# Mutations in a minibinder against phosphoglycolate phosphatase

The target is phosphoglycolate phosphatase from unclassified Elusimicrobiota.

Target sequence: MDGTLVDSAADIAAAVGFTLNELGLPEKELKEVIGFIGDGMRTLLERATGFKEERELARAIEIFRPYYLENCADETTLYPGVQETLEHFKGLPLGLVTNKPAAMTLKILAHFKISKYFKAVVGGESTPNKKPDPEPVLKALAEMGVAPEAALMIGDGPADIFAGRRAGTRTCAVTYGYRGREELEKLNPDYIIEHLNKLKDIDLWH

Starting binder sequence: MLTFDEIAQRIREFAELSDDDVDRVTAERKYDPDFKQYYTIYTLYDKDGNRYIAYVDDDGEIEVIVEFGR

Backbone model:
Amino acid sequence: MDGTLVDSAADIAAAVGFTLNELGLPEKELKEVIGFIGDGMRTLLERATGFKEERELARAIEIFRPYYLENCADETTLYPGVQETLEHFKGLPLGLVTNKPAAMTLKILAHFKISKYFKAVVGGESTPNKKPDPEPVLKALAEMGVAPEAALMIGDGPADIFAGRRAGTRTCAVTYGYRGREELEKLNPDYIIEHLNKLKDIDLWH
Amino acid sequence: MLTFDEIAQRIREFAELSDDDVDRVTAERKYDPDFKQYYTIYTLYDKDGNRYIAYVDDDGEIEVIVEFGR
């Protein structure tokens, strides 16, 4: 979701900034916060606060979650071509697998009126393990009624590529998200694309 | 704190559905280990096969309602 369908960095950074301020901690720049995105809310806050203890992280989560839930669609935008690509593929079962908490995920999908394209939405707390574990991908595939070998996992980071590969899907990296092309190439995805609309051109659709 | 029937009514109002348009409503209670709270997912299925989902927190408040595809 983040870095693949939506550019959410500004709203995430605002919520991190609010949380750090409430905790009396130093601010983080947008560029730093972008580096923290992709591995779930808990890991985001570990990286932003430097906290390691459960009690301190629980405090940060209690501040962050309500704020971000309220403000998750303020500056967030769809990446170019997302709406058109979802419409093009609407005849296939589509799934969304994200480490973002389900409530924020659902609010953002509702805001852009794209929730109806998805047969399955698996949020960060929807399974015991998050990406890069294959479990959330396997859950989405089961809900879609699709075998892993007939599916494509698409994302902008290592968690996406590893989760898909470990679940037995083909994999596609997008270069326009939060990771550089060189890093994505090192992951050896089956496909690398610079715009989501290039999904129409890959040879998986037999 | 909203009841099952009150939540189902809120979903029907969101979806602009009458009682006769509803096939079934289900609920699944789950635990969020990061937030350390329970939540409940309510799913309303209409007679055309569309789904509507409400995310309800442990205090019984609806955080979001959305329409899903069939």
């Amino acid at each position: 979701m983040d870095g693949t369908l939506v550019d959410s960095a500004a709203d995430i950074a605002a919520a991190v900034g609010f949380t750090l301020n409430e905790l009396g901690l130093p601010e983080k720049e947008l560029k730093e916060v972008i580096g923290f995105i992709g591995d779930g809310m808990r890991t985001l806050l570990e990286r932003a606060t430097g906290f390691k203890e459960e009690r301190e992280l629980a405090r940060a989560i209690e501040i962050f979650r309500p704020y971000y839930l309220e403000n998750c669609a303020d500056e967030t935008t769809l990446y170019p071509g997302v709406q058109e690509t979802l419409e093009h593929f609407k005849g296939l079962p589509l799934g969304l697998v994200t480490n973002k908490p389900a409530a924020m995920t659902l609010k953002i999908l509702a805001h852009f009126k794209i929730s109806k394209y998805f047969k399955a939405v698996v949020g960060g707390e929807s399974t015991p393990n998050k990406k890069p574990d294959p479990e959330p991908v396997l859950k989405a595939l089961a809900e879609m009624g699709v075998a892993p070998e007939a599916a494509l996992m698409i994302g902008d980071g290592p968690a996406d590529i590893f989760a898909g590969r470990r679940a037995g899907t083909r994999t596609c990296a997008v270069t326009y998200g939060y990771r550089g092309r060189e890093e994505l190439e090192k992951l050896n995805p089956d496909y690398i694309i610079e715009h989501l609309n290039k999904l129409k051109d890959i040879d998986l659709w037999h | 704190m909203l009841t099952f029937d009150e939540i189902a009514q809120r979903i029907r109002e969101f979806a602009e559905l009458s009682d006769d348009d509803v096939d079934r409503v289900t609920a699944e209670r789950k635990y969020d280990p990061d937030f350390k709270q329970y939540y409940t997912i309510y799913t309303l299925y209409d007679k055309d096969g569309n789904r509507y989902i409400a995310y309800v927190d442990d205090d019984g408040e609806i955080e979001v309602i959305v329409e899903f595809g069939r």

All structures and binding changes described here are computational predictions, not experimental observations.

1. The first mutant has aspartate in place of the binder's Val64, a strand residue resting on the target's Leu106 and Lys107. The mutation is predicted to make it bind far worse, and the starting design stays. No reliable bound structure emerges, probably because a charged group is costly to bury against leucine.

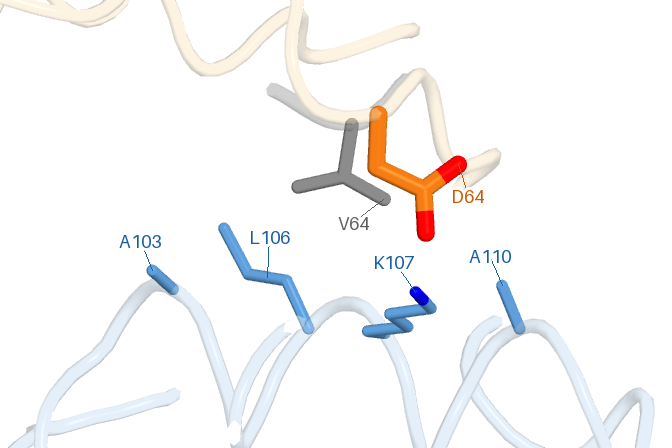
Aspartate (orange) in place of Val64 (gray), with the target's Leu106, Lys107 and neighbors in blue. Only one of the repeated predictions is pictured each time, with dashes for its possible hydrogen bonds; the text goes by what most predictions agree on, which may be fewer bonds.

2. Methionine goes in place of the binder's Arg12, a helix residue with no lasting target contact. Predicted binding remains comparable, and the mutation is not kept. Methionine also makes no lasting contact, which likely explains the indifference.

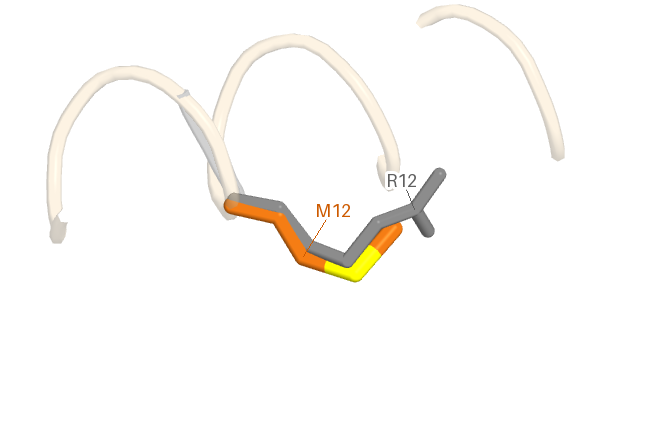
Methionine in place of Arg12, with no target residue near enough to show.

3. This mutant has leucine in place of Val66 and arginine in place of Gly69. The valine touches the target's Leu106, Ala110 and Ser115, while the glycine shares a backbone hydrogen bond with its Lys116. Against the best design so far, the mutant is predicted to bind far more weakly and is dropped. It cannot be placed reliably on the target; either larger side chain might crowd the interface.

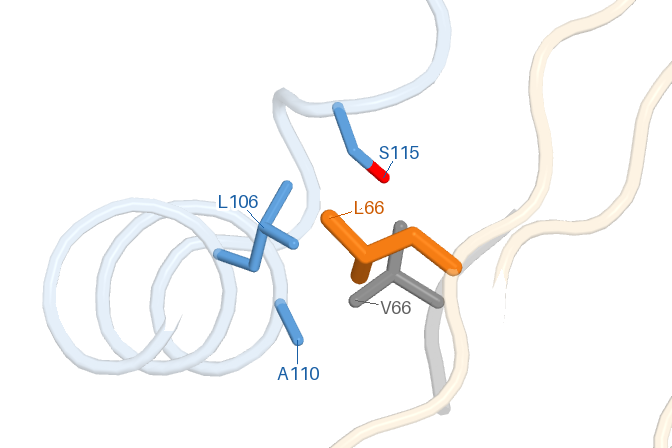
Leucine in place of Val66, beside the target's Leu106, Ala110 and Ser115.

4. Methionine stands in place of Phe35, a binder loop residue lying against the target's Arg65. When it is introduced, predicted binding declines, so phenylalanine stays. Methionine touches the target's Ile61 as well as Arg65, but the binder's Val64 loses target Lys107 and its Glu67 loses a hydrogen bond to target Ser115. These distant losses may outweigh the local gain.

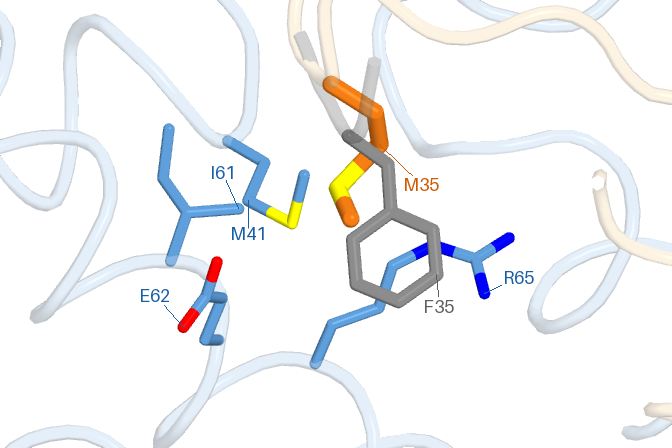
Methionine in place of Phe35, near the target's Met41, Ile61 and Arg65.

5. The binder takes serine in place of Asp32, which lies against the target's like-charged Glu125, and arginine in place of Glu67, whose backbone bonds to target Ser115. The pair is predicted to be detrimental and is discarded. Serine hydrogen-bonds to Glu125 and arginine adds a backbone bond to target Lys116, but the binder's Glu63 loses the target's Arg65 and Leu69. The interface seems to shift, and neither mutation can be blamed alone.

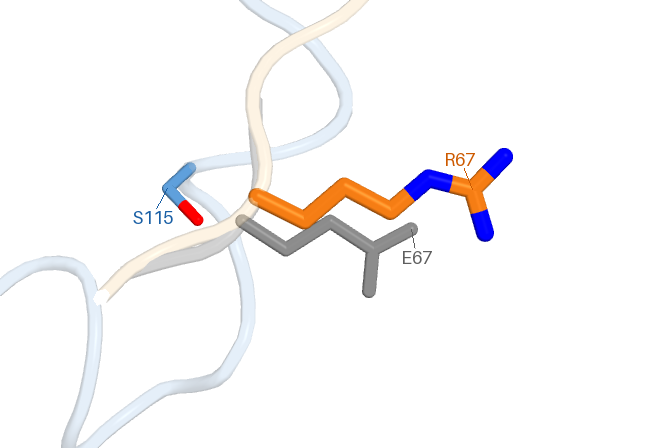
Arginine in place of Glu67, beside the target's Ser115.

6. This mutant has aspartate in place of Lys30 and tyrosine in place of Phe68. The lysine bonds to the backbone of the target's Ser126, near its Lys139; the phenylalanine touches its Leu106, Ser115 and Val121. The mutations make the design bind worse in the model and are dropped. Aspartate has no stable contact, while tyrosine keeps only Val121, adding a hydrogen bond to its backbone. The new bonding apparently fails to repay the losses.

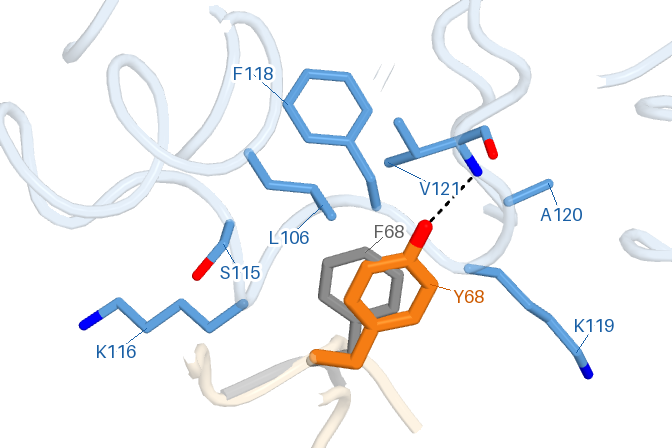
Tyrosine in place of Phe68, near the target's Leu106, Ser115 and Val121.

7. Arginine goes in place of the binder's Gln37, which has no stable contact, and alanine in place of Gly69, backbone-bonded to the target's Lys116. Predicted binding improves, and both are carried forward. Alanine keeps that bond, adds another to the backbone of target Phe118, and nestles against Phe118 and Lys119. The binder's Glu67 also pairs with the Lys116 backbone. Since arginine finds no partner, alanine is the likelier contributor, though it is not tested alone.

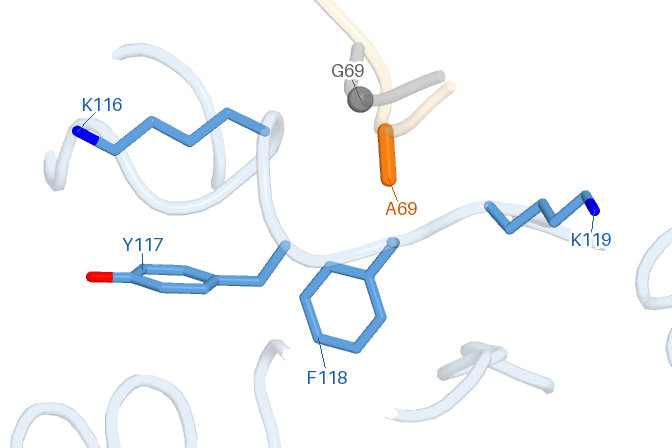
Alanine in place of Gly69, along the target's Lys116 to Lys119.

8. The binder receives glycine in place of Asp32, next to the target's Glu125, and tyrosine in place of Phe68, now on the target's Leu106 and Val121. Compared with the best design so far, this mutant is predicted to bind far more weakly and is set aside. Tyrosine keeps both contacts, while glycine only grazes Glu125. Glycine may loosen its strand, or the tyrosine hydroxyl may suit its nonpolar surroundings poorly.

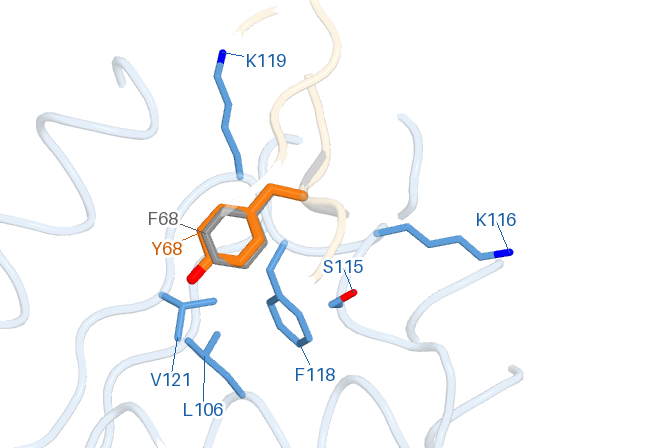
Tyrosine in place of Phe68, with the target's Leu106, Phe118 and Val121.

9. This mutant has glutamate in place of the loop residue Asp19 and leucine in place of the strand residue Ile53, neither in regular contact with the target. When they are introduced, predicted binding improves, and both are kept. Glutamate remains unengaged, leucine brushes the target's Leu106, and the binder's Phe35 gains target Met104 while its Val66 loses Leu106. These small shifts do not clearly explain the gain.

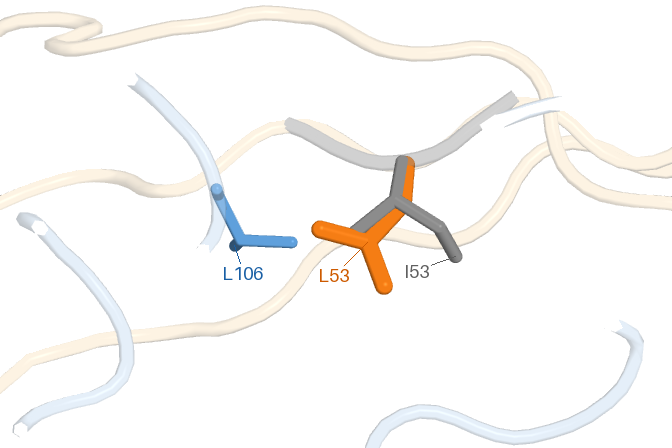
Leucine in place of Ile53, near the target's Leu106.

10. Aspartate goes in place of the binder's Arg37, now against the target's like-charged Arg65, and tyrosine in place of Ala69, backbone-bonded to the target's Lys116 and Phe118. The pair is predicted to be highly detrimental and is rejected. Aspartate forms a salt bridge with Arg65, but tyrosine loses both backbone bonds and merely leans on Lys116. The ring is probably too bulky for close backbone pairing.

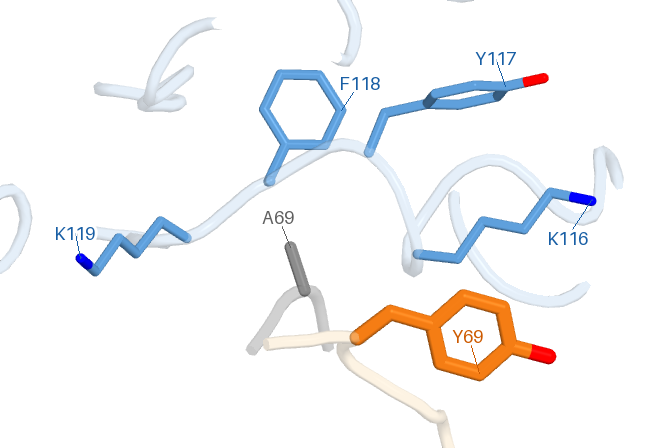
Tyrosine in place of Ala69, along the target's Lys116 to Lys119.

11. The binder takes arginine in place of Tyr31, which grazes the target's Glu125, and proline in place of Glu67, whose backbone bonds to the target's Ser115 and Lys116. These mutations are predicted to make it bind far worse, and neither is kept. Arginine has no stable contact, and both bonds at position 67 vanish. Proline, which lacks an amide hydrogen and distorts strands, is the likelier cause.

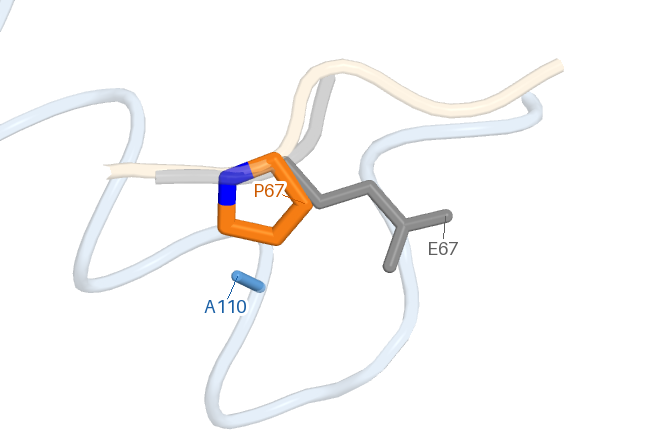
Proline in place of Glu67 near the target's Ala110, with the earlier binder superimposed on the new pose.

12. Leucine stands in place of the binder's Phe68, which touches the target's Leu106, Ser115 and Val121. Predicted binding improves, and leucine is carried forward. It touches only Ser115, but the binder's Val66 trades target Ala110 for Leu106, and its Glu63 regains a salt bridge with target Arg65. The smaller side chain may let the adjoining strand settle better, despite some lost contacts elsewhere.

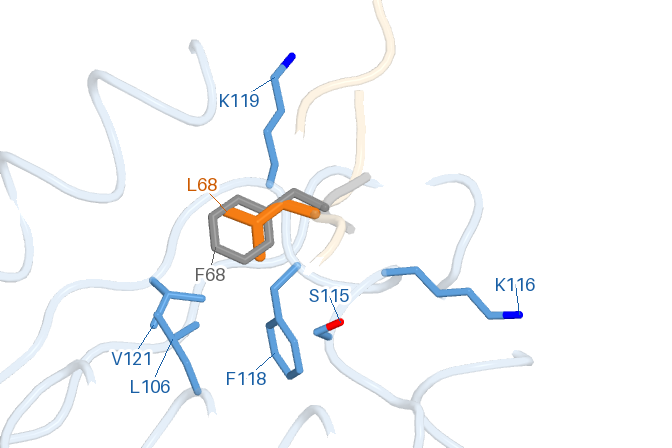
Leucine in place of Phe68, near the target's Leu106, Ser115 and Val121.

13. This mutant has aspartate in place of Glu67 and proline in place of Ala69, whose backbones together bond to the target's Ser115, Lys116 and Phe118. Against the best design so far, it is predicted to bind far more weakly and is dropped. All those bonds disappear. Proline plausibly disrupts the pairing, although aspartate, a poor strand former, may share the blame.

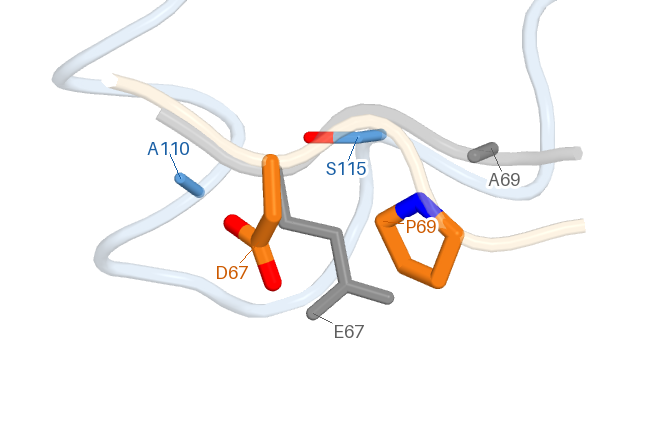
Aspartate and proline in place of Glu67 and Ala69 near the target's Ala110 and Ser115, with the earlier binder superimposed on the new pose.

14. Glutamate goes in place of the binder's Pro33, which brushes target Arg42, and aspartate in place of Glu63, which forms a salt bridge with the target's Arg65 and touches its Leu69 and Ala103. When both are introduced, predicted binding holds steady, and neither is adopted. Glu33 likewise only brushes Arg42. Aspartate keeps the bridge but loses the packing, suggesting that Glu63 gains little from those nonpolar contacts.

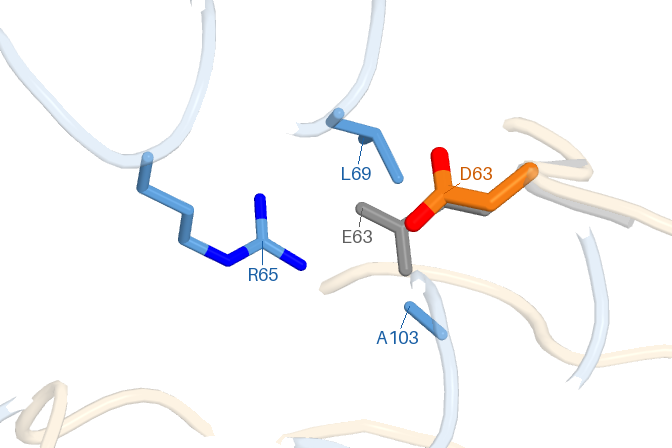
Aspartate in place of Glu63, with the target's Arg65, Leu69 and Ala103.

15. The binder receives leucine in place of Ile41, a strand residue without stable target contact, and valine in place of Glu63, which meets the target's Arg65, Leu69 and Ala103. The pair is predicted to be beneficial and is kept. Leu41 remains unengaged, while valine gives up the salt bridge and lies against the target's Leu69 and Lys107. The binder's Leu53 also settles onto target Leu106. A nonpolar, strand-favoring residue may suit position 63, though Leu41 could help indirectly.

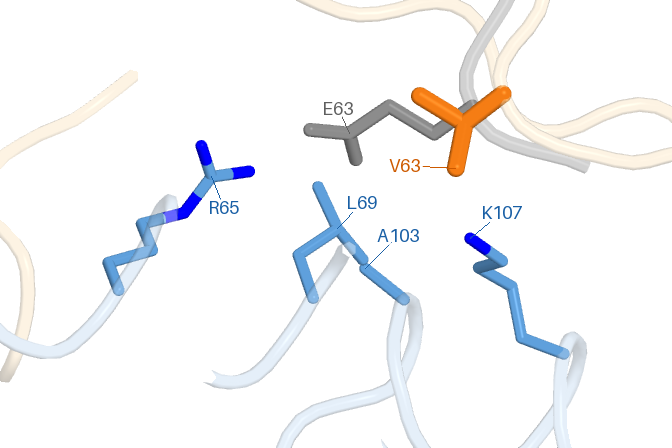
Valine in place of Glu63, with the target's Arg65, Leu69, Ala103 and Lys107.

16. This mutant has leucine in place of Phe35, now touching the target's Met41, Ile61, Arg65, Pro101 and Met104, and arginine in place of Glu67, bonded to the target's Ser115 and Lys116. The mutations make no appreciable difference to predicted binding and are not kept. Leucine retains only Arg65, which gains a possibly compensating hydrogen bond from the binder's Tyr55. Arginine preserves both backbone bonds, suggesting that these matter more than charge at position 67.

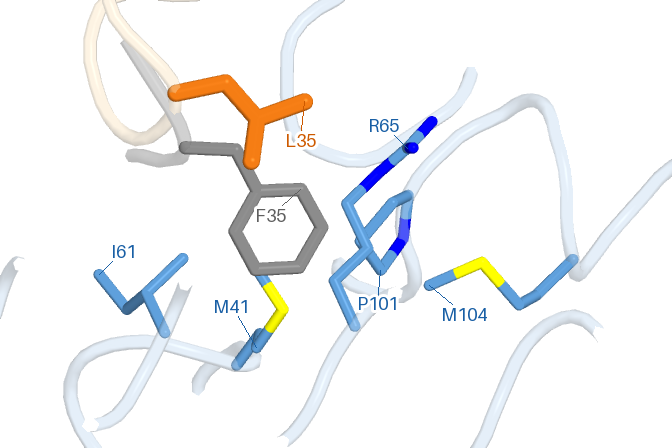
Leucine in place of Phe35, among the target's Met41, Ile61, Arg65, Pro101 and Met104.

17. Glutamate alone goes in place of the binder's Phe35, in that same largely nonpolar patch. Predicted binding remains comparable, and phenylalanine stays. Glutamate touches the target's Met41, Ile61 and Arg65, and a salt bridge with Arg65 may offset the reduced packing.

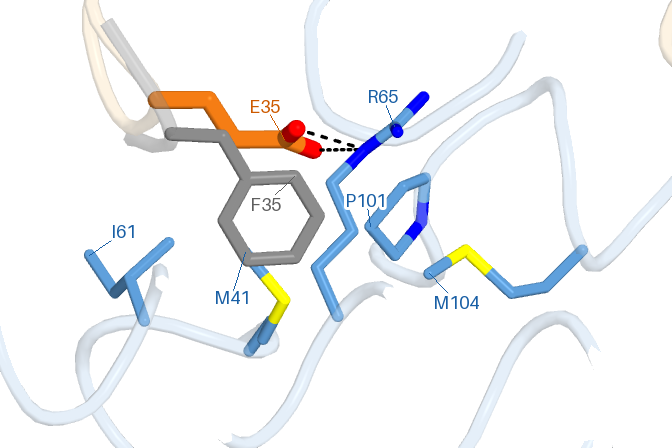
Glutamate in place of Phe35, among the target's Met41, Ile61, Arg65, Pro101 and Met104.

18. Tryptophan stands in place of Asp57, a binder loop residue forming a salt bridge with the target's Arg65. Compared with the best design so far, the mutant is predicted to bind far more weakly and is rejected. Tryptophan only skims the target's Arg65 and Ala103, and the binder's Arg37, Leu53 and Val63 each lose packing. Lost charge pairing and added bulk probably both contribute.

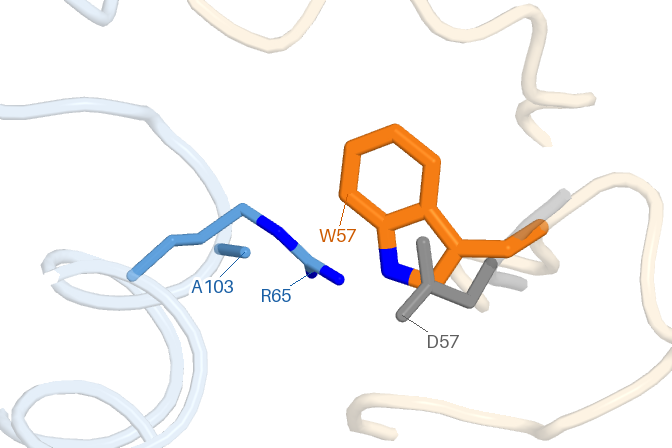
Tryptophan in place of Asp57, near the target's Arg65 and Ala103.

The best design overall is mutant 15, which carries Glu19, Arg37, Leu41, Leu53, Val63, Leu68 and Ala69. It is predicted to bind far better than the starting design, with a confidently modelled interface.

Final binder sequence: MLTFDEIAQRIREFAELSEDDVDRVTAERKYDPDFKRYYTLYTLYDKDGNRYLAYVDDDGEIVVIVELAR

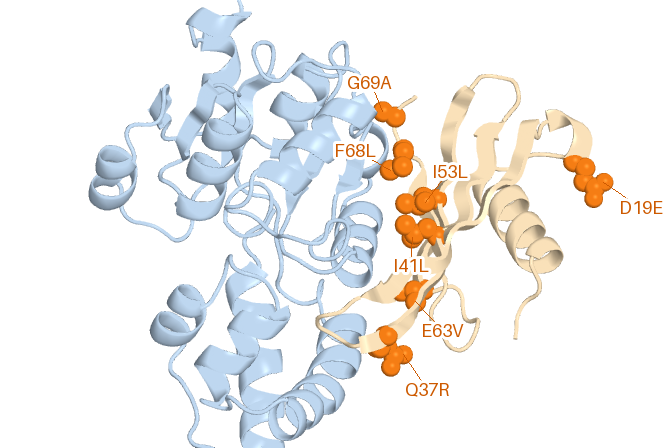
The final complex, with the target pale blue, the binder pale orange and the mutated side chains as orange spheres.

The predictions favor a binder whose backbone at positions 67 and 69 hydrogen-bonds to the target's Ser115, Lys116 and Phe118. Glutamate or arginine preserves this at 67, and a small alanine suits 69. They also favor nonpolar side chains along the target's Ala102 to Ala110 helix, supplied by the binder's Leu53, Tyr55 and valines at 63, 64 and 66, with leucine nearby at 68. Facing the target's Arg65, they favor aspartate at binder position 57, while position 35 accepts phenylalanine or glutamate.

The clearest things to avoid are aspartate at 64 and tryptophan at 57; methionine at 35 also fares worse in the starting design. On the weaker evidence of paired mutations, the predictions disfavor proline at 67 or 69, bulky residues at 69 and tyrosine at 68.